Nanobody design against the thioredoxin domain of 5'-adenylylsulfate reductase-like 4

The target was the thioredoxin domain of Arabidopsis thaliana 5'-adenylylsulfate reductase-like 4: GVESDERPRFVAVTEGDERWLQIALDMIHKNKCDYVALLFYASWCPFSRSFRPSFDVISSLYSSIPHFAIKESSIKPSTLSKYGVHGFPTLLLLNSTMRARYRGTRMLDSLVAFYSDVTG

Its site was a largely helical, hydrophobic surface bordered by charged residues, and the starting binder was a 119-residue nanobody: EVQLLESGGGEVQPGGSLRLSCAASGFTFSDSIMSWYRQAPGKQREWVSVILSSGITVYAESVKGRFTISRDNAKNTLYLQMSSLRAEDTAVYYCAKIEITDVDPIYYWGQGTLVTVKP

Predicted structure:
């Protein structure tokens, strides 16, 4: 359908790959934002698919945080290991010195608590 | 059918207050994620605040400390108490229901109520 022409433009999720991960890190280093949010996902994983709508919503609520969804097949295994990504989905909030891993459910209440705790 | 009907908009002086209401029907209000958005002339619609079914609230940075979102589940009504209003708050304010599904989130919109903060 013609979904994009009628929807509000407040969902801030960027589909990313290896290059977009570097862009996200550069945004932090250049002080364009305090945090970035990274969702590592796999299209073959049902948990990844069921989590994604909640990630889309949280991105609109914390729009000052750039949100990236990074497909497993678009990134090197060594890069996944570097960020401690051993399963899918994995959600990280990063700043220049820290990374925080989300360990909760897809419930929006749990996500809001995580974002609020990490970003203060 | 989801129906959202905003009211309470009007003209106000800078520093003034208004309370917006949104009467909801066609769904189980107490289980819903409810939100306010606004759209100023010539600008894209922007998020203002959200209240979860649990009562947890989140605010856009531009309105923190000045706006309070609340809900009355017995009356199926969402509220936005606005105070310390500024010229940049002039916009059409929209009530929204956000439905998180297994595929894409679905947004249901009201018709909007105009808030004008006089210079």
């Amino acid at each position: 359908g013609v979904e994009s022409d009628e929807r509000p433009r407040f969902v801030a999720v960027t589909e990313g790959d290896e290059r977009w991960l570097q862009i996200a890190l550069d945004m932090i280093h250049k002080n364009k934002c305090d945090y970035v949010a990274l969702l590592f996902y796999a299209s073959w994983c049902p948990f990844s698919r069921s989590f994604r709508p909640s990630f889309d919503v949280i991105s609109s609520l914390y729009s000052s945080i750039p949100h990236f969804a990074i497909k497993e097949s678009s990134i090197k295994p060594s890069t996944l290991s570097k960020y401690g990504v051993h399963g899918f989905p994995t959600l990280l909030l990063l700043n220049s010195t820290m990374r925080a891993r989300y360990r909760g459910t897809r419930m929006l209440d749990s996500l809001v608590a995580f974002y609020s705790d990490v970003t203060g | 059918e989801v129906q959202l009907l905003e009211s309470g908009g009007g003209e106000v002086q800078p520093g003034g207050s208004l309370r917006l209401s949104c009467a909801a029907s066609g769904f189980t209000f107490s289980d819903s994620i409810m939100s306010w958005y606004r759209q100023a002339p010539g600008k894209q619609r922007e998020w203002v605040s959200v209240i979860l079914s649990s009562g947890i609230t989140v605010y856009a940075e531009s309105v923190k400390g000045r706006f309070t979102i609340s809900r009355d589940n017995a009356k199926n009504t969402l509220y936005l108490q606005m105070s310390s209003l500024r010229a940049e708050d002039t916009a059409v304010y929209y009530c929204a229901k956000i439905e998180i599904t297994d595929v894409d989130p679905i947004y249901y919109w009201g018709q909007g109520t105009l808030v004008t903060v006089k210079p």

The binder's CDR1 and CDR2 lay against target L61, L108, D109 and V112, its CDR3 covered target P53 and V57, and its framework aromatics met target F10 and L61. Numbering is sequential along each chain, with no antibody scheme. All structures and effects of edits were computed by prediction, not measured.

1. Binder edit I56->R made the modelled interaction much stronger, and the variant became the incumbent, the best design so far. In CDR2, isoleucine had simply rested against target D109. Arginine formed a salt bridge with it and also reached target V112 and A113, so both charge and length probably helped.

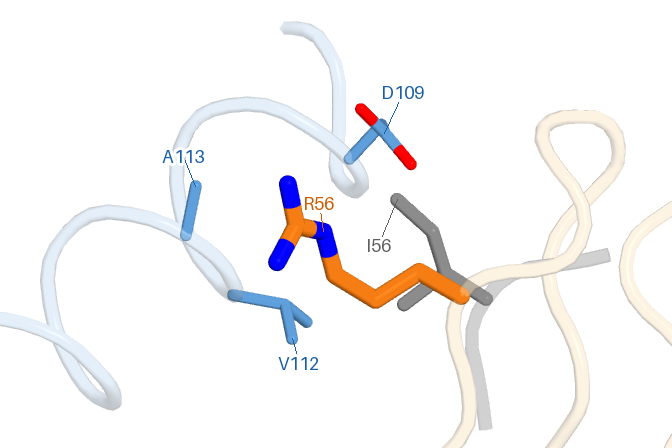
I56->R, with the old side chain in gray, the new one in orange and target D109, V112 and A113 in blue. Each close-up shows one of several predicted models, with close polar atoms joined by dashes; the text goes by what most predictions agree on, which may be fewer bonds.

2. Pairing R56->I with I100->L gave a much poorer predicted binder, with no reliable pose. The reversion removed the arginine just gained, while the CDR3 edit reshaped a side chain nestled among target P53, S54, V57 and L108. The reversion alone could have explained the loss.

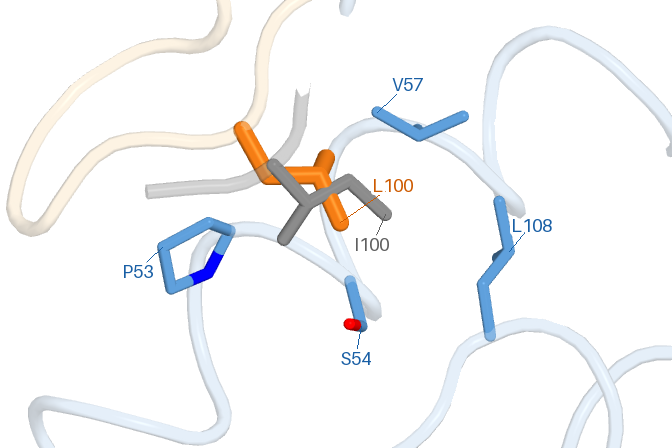
I100->L beside target P53, S54, V57 and L108.

3. L52->G was computed to be highly unfavorable. This CDR2 leucine had lain against target L108, D109 and V112, and without it the binder could not be placed with confidence. Glycine presumably left a gap in the hydrophobic contact and loosened the loop.

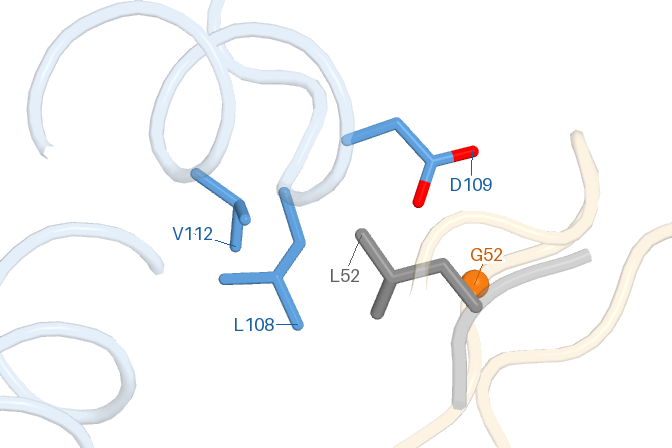
L52->G beside target L108, D109 and V112.

4. Together, R56->K, D104->G and P105->L were predicted to weaken binding greatly. Glycine removed a negative charge near target D56, in principle a relief, but the other edits replaced the arginine at target D109 and the proline on target P53 and V57. No dependable pose emerged to show which mattered.

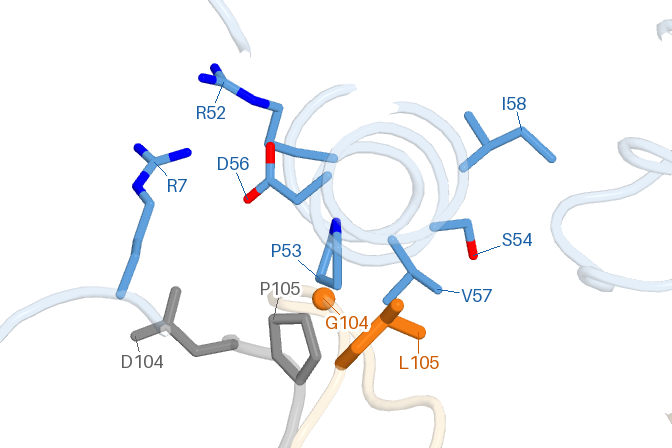
P105->L and D104->G, laid onto the earlier design's pose, near target P53, D56 and V57.

5. The predicted effect of R56->K with I100->L was strongly negative. Lysine kept contact with target V112 but lost A113 and the D109 salt bridge. Leucine held target P53 but lost S54, V57 and L108, while binder P105 gained contact with target D56. Both edits were conservative, suggesting that shape mattered beyond charge or hydrophobicity.

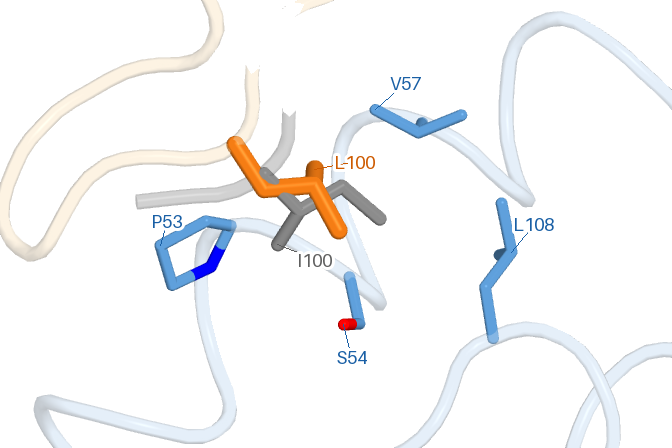
I100->L with target P53, S54, V57 and L108.

6. With T101->F, the modelled interaction got weaker. Both threonine and phenylalanine only grazed target P53 from this CDR3 position, so the contacts did not explain the decline.

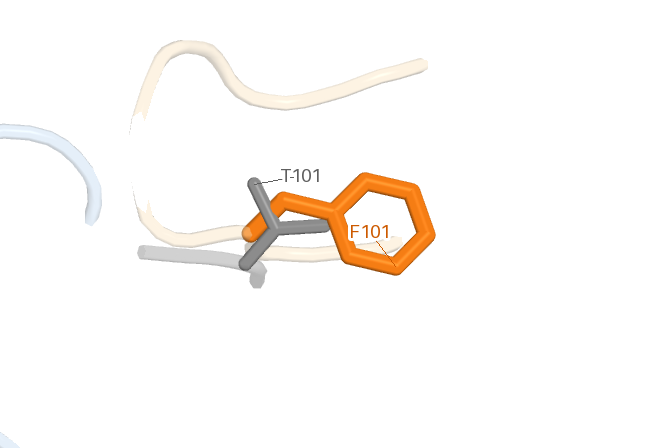
T101->F, with no target residue close enough to be drawn.

7. Combining S54->Y and I100->A produced a far poorer predicted binder. Binder S54 in CDR2 had hydrogen-bonded to target D109, where tyrosine may have been too bulky, and alanine probably could not span target P53 to L108 as isoleucine had. The pose was too uncertain to confirm either idea.

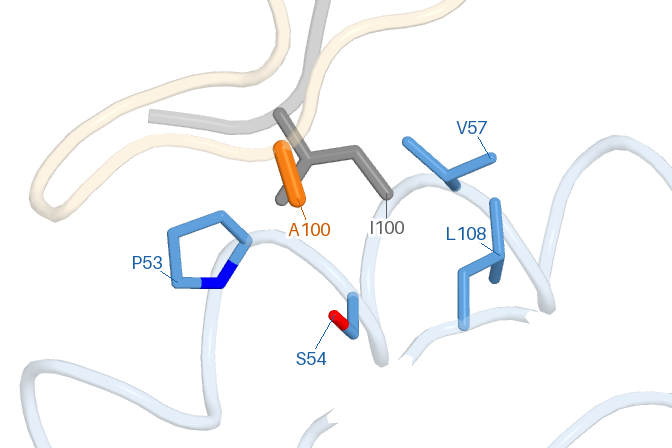
I100->A beside target P53, S54, V57 and L108.

8. I33->L plus R56->Y was computed to be very unfavorable, leaving no trustworthy pose. The first edit moved a branch in the CDR1 side chain touching target L108, and the second removed the charge that had paired with target D109. Their effects could not be separated.

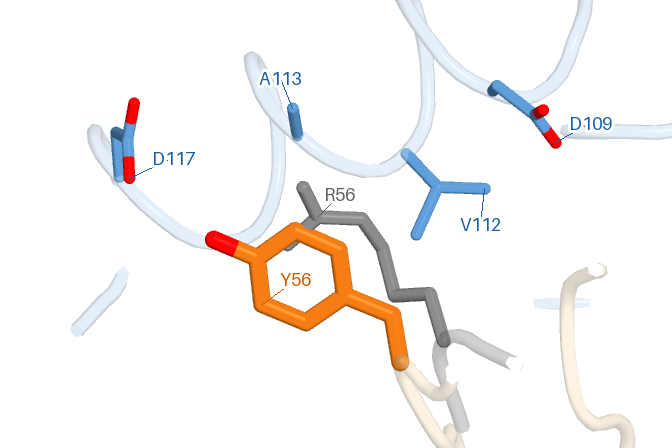
R56->Y near target D109, V112, A113 and D117.

9. L52->W, I100->W and P105->I made the modelled interaction much weaker. The original residues had all fitted against the target's helices, around L108, P53 and V57. Two tryptophans may have overfilled that space, though the variant's placement was unresolved.

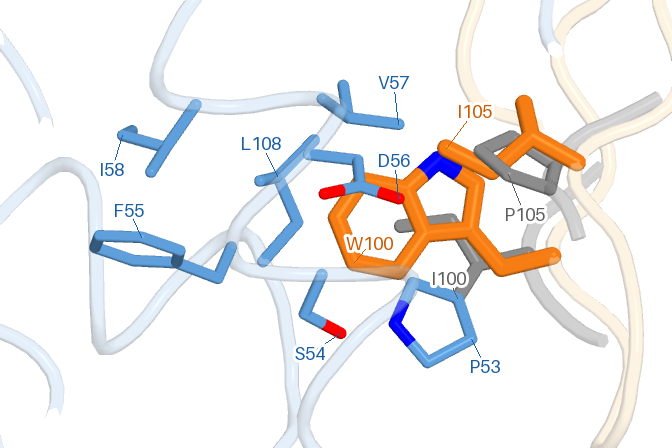
I100->W and P105->I, laid onto the earlier design's pose, near target P53, V57 and L108.

10. A variant carrying I33->M, L52->F and S54->T had a large negative predicted effect and no convincing pose. All three edits altered the binder's cluster around target L108 and D109. Each kept its general chemistry, which hinted at a tight steric fit there.

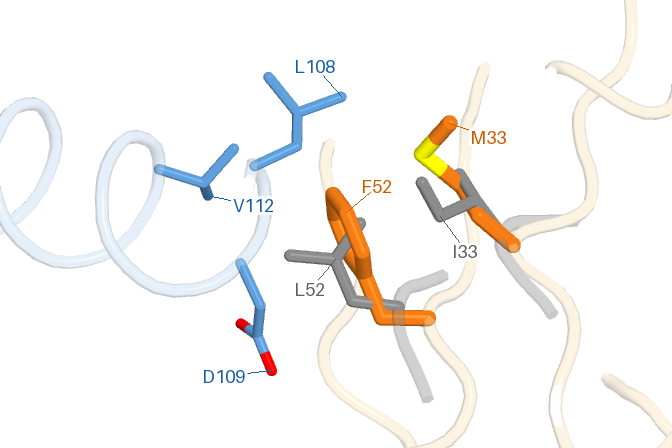
L52->F and I33->M beside target L108, D109 and V112.

11. S54->H with R56->Y was predicted to weaken binding sharply. Both polar partners of target D109, the hydrogen-bonding serine and the salt-bridging arginine, became rings. These probably served the carboxylate less well, but no reliable geometry was available.

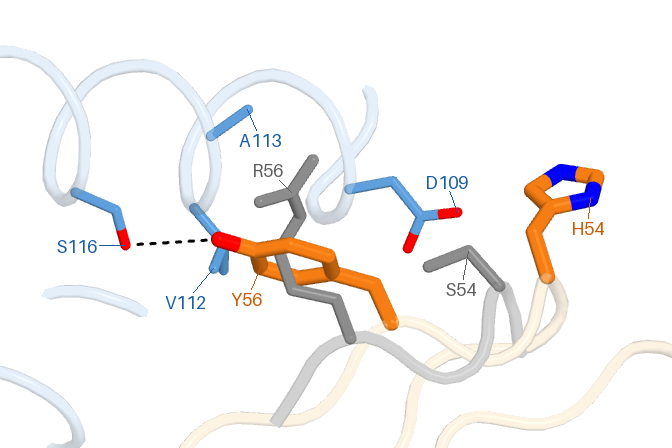
R56->Y and S54->H near target D109, V112, A113 and S116.

12. V50->E, S54->T and Y107->H yielded a much poorer predicted binder, whose position was uncertain. Burying glutamate where CDR2 valine had met target L61 was one plausible cost. The other edits could have disturbed the hydrogen bond to target D109 and CDR3's aromatic contact with target F10.

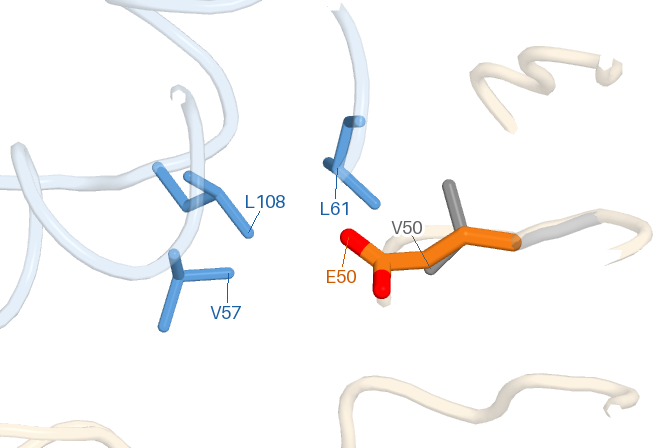
V50->E, laid onto the earlier design's pose, near target V57, L61 and L108.

13. The set R56->T, T101->E and Y107->R was computed to be strongly unfavorable. Threonine could not form a salt bridge with target D109, and new charges replaced residues near target P53 and F10. Without a dependable pose, the cause stayed open.

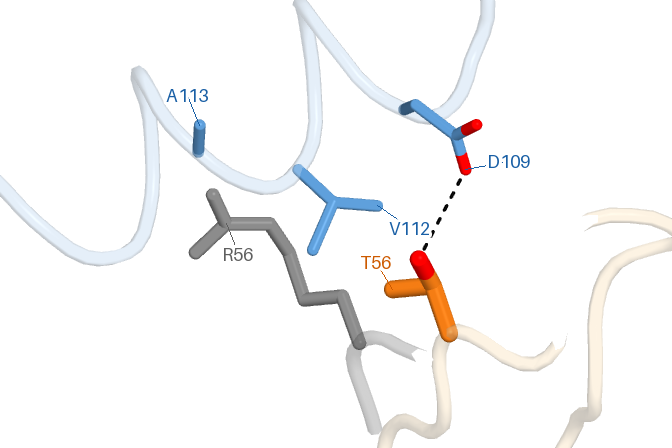
R56->T beside target D109, V112 and A113.

14. S53->P with P105->S was predicted to strengthen binding, and both joined R56 in the new incumbent. Binder position 53, previously without steady contact, now brushed target D109, and binder S54 added a backbone hydrogen bond to that aspartate, perhaps because proline steadied CDR2. Binder S105 touched target P53 and V57 more lightly than proline had, but binder D104 no longer sat near the like charge of target D56. Either edit could have supplied the gain.

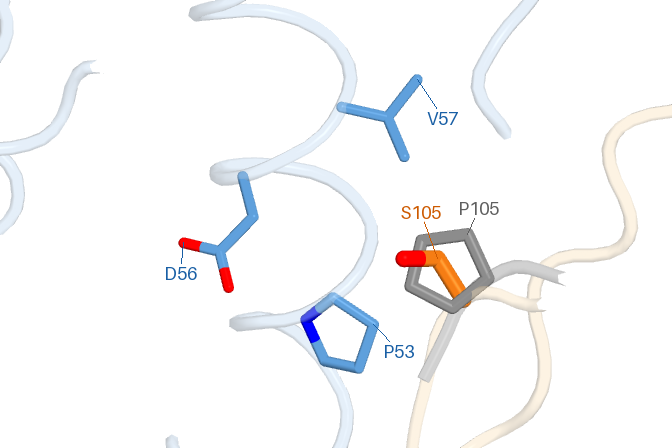
P105->S beside target P53, D56 and V57.

15. After binder edits P53->R, I100->L and I106->K, the modelled interaction got much weaker. Arginine only skimmed target D109, as proline had, and binder S54 lost its backbone hydrogen bond. Leucine again lost target S54 and L108, while lysine gained just a glancing contact with target D5.

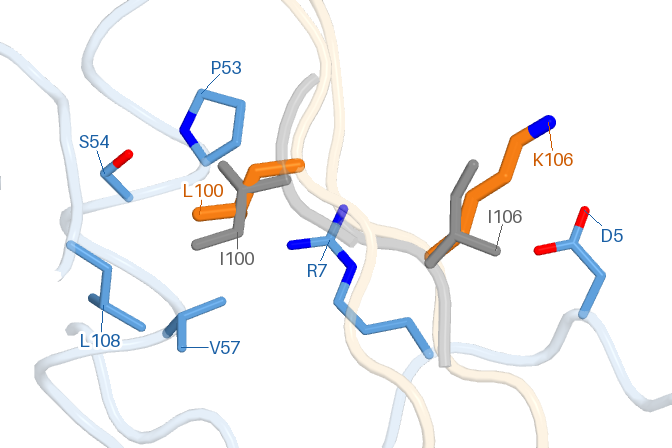
I100->L and I106->K near target D5, P53, S54, V57 and L108.

16. For P53->R, D102->G and D104->G in the binder, the predicted effect was strongly negative. Binder D102 had rested on target S50, whereas glycine only brushed target R49, S50 and R106. Contacts at the other two positions stayed marginal. Two glycines may have made CDR3 too flexible.

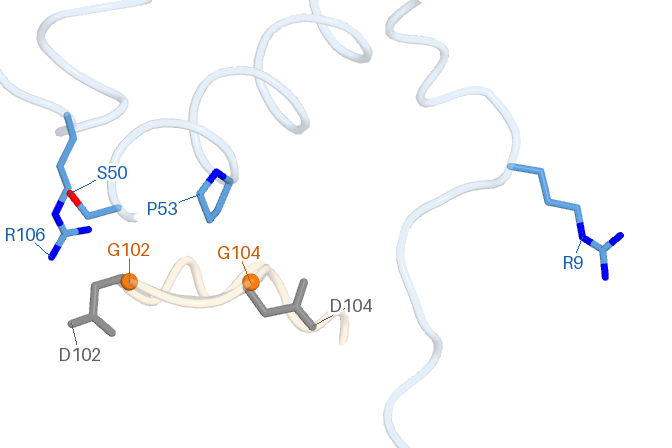
D102->G and D104->G near target R9, S50, P53 and R106.

17. D104->K left predicted binding essentially unchanged, and the incumbent stood. Aspartate had grazed target P53, while lysine formed a salt bridge with target E6. Binder R56 recovered its lapsed salt bridge to target D109, and binder Q111 hydrogen-bonded to the backbone of target G1. Binder S54 lost its backbone hydrogen bond, however, possibly offsetting these gains.

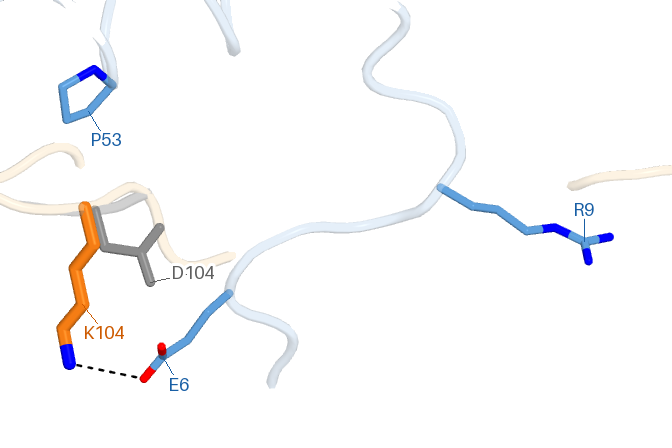
D104->K beside target E6, R9 and P53.

18. V103->T, D104->K and S105->V gave a better predicted binder, which became the incumbent. Position 103 stayed peripheral, and lysine hydrogen-bonded to target S4. Where serine had made light contact, valine settled against target P8, P53 and V57, and binder I106 now met target S4. Binder V105, Y107 and W109 made backbone-to-backbone hydrogen bonds with target D5, E3 and G1, respectively, like paired strands. Valine's preference for strands may have encouraged this, although only the lysine had been tried alone.

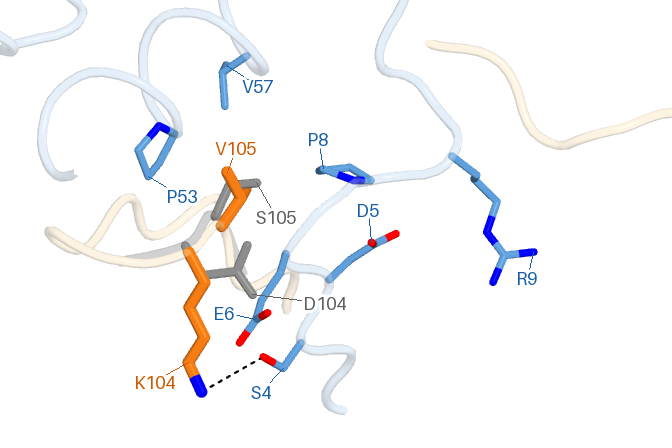
S105->V and D104->K near target S4, D5, P8, P53 and V57.

19. R56->V, I100->Y and K104->Y were together computed to be highly unfavorable, with no credible pose. Valine probably lacked arginine's reach to target V112 and A113. The tyrosines may have crowded the surface around target V57 and L108 and disrupted the hydrogen bond to target S4.

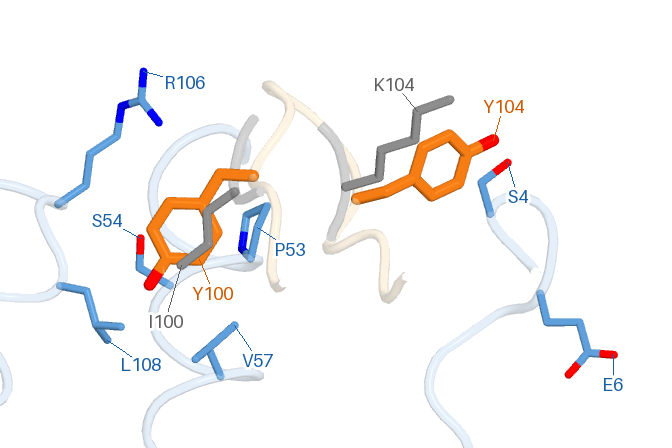
I100->Y and K104->Y near target S4, E6, P53, V57 and L108.

The best design was variant 18, a far better predicted binder than the start, carrying S53->P, I56->R, V103->T, D104->K and P105->V: EVQLLESGGGEVQPGGSLRLSCAASGFTFSDSIMSWYRQAPGKQREWVSVILPSGRTVYAESVKGRFTISRDNAKNTLYLQMSSLRAEDTAVYYCAKIEITDTKVIYYWGQGTLVTVKP

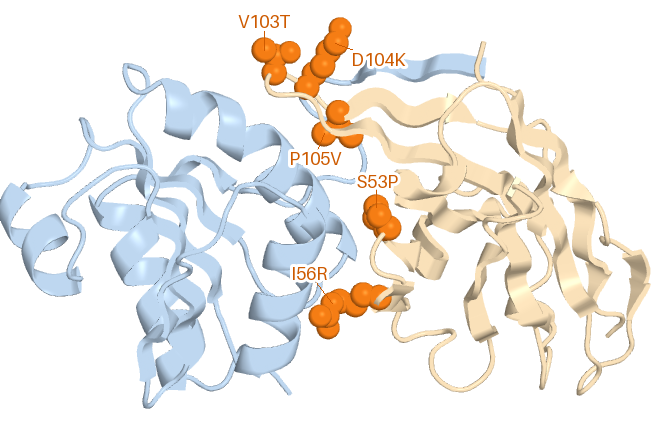
The whole final complex, with the target pale blue, the binder pale orange and side chains that differ from the start as orange spheres.

The predictions favored a closely fitted hydrophobic core: binder I33 and L52 on target L108, binder I100 between target P53, V57 and L108, binder W47 and V50 on target L61, and binder Y37, Y107 and W109 on target F10. Around target D109, they favored a small hydrogen-bonding serine at binder 54, with proline before it. Arginine at binder 56 was the only edit shown to help alone. In the best design it lay on target V112 and A113 without the salt bridge, suggesting that its reach mattered. In CDR3, the favored arrangement combined T103, K104 and V105 with backbone pairing to the target's N-terminal strand.

The predictions disfavored glycine at binder 52 and phenylalanine at 101. On the less direct evidence of combined edits, they also argued against replacing binder R56 or I100 even conservatively, adding rings at 52 or 54, putting charge at 50 or 107, and introducing glycines into CDR3.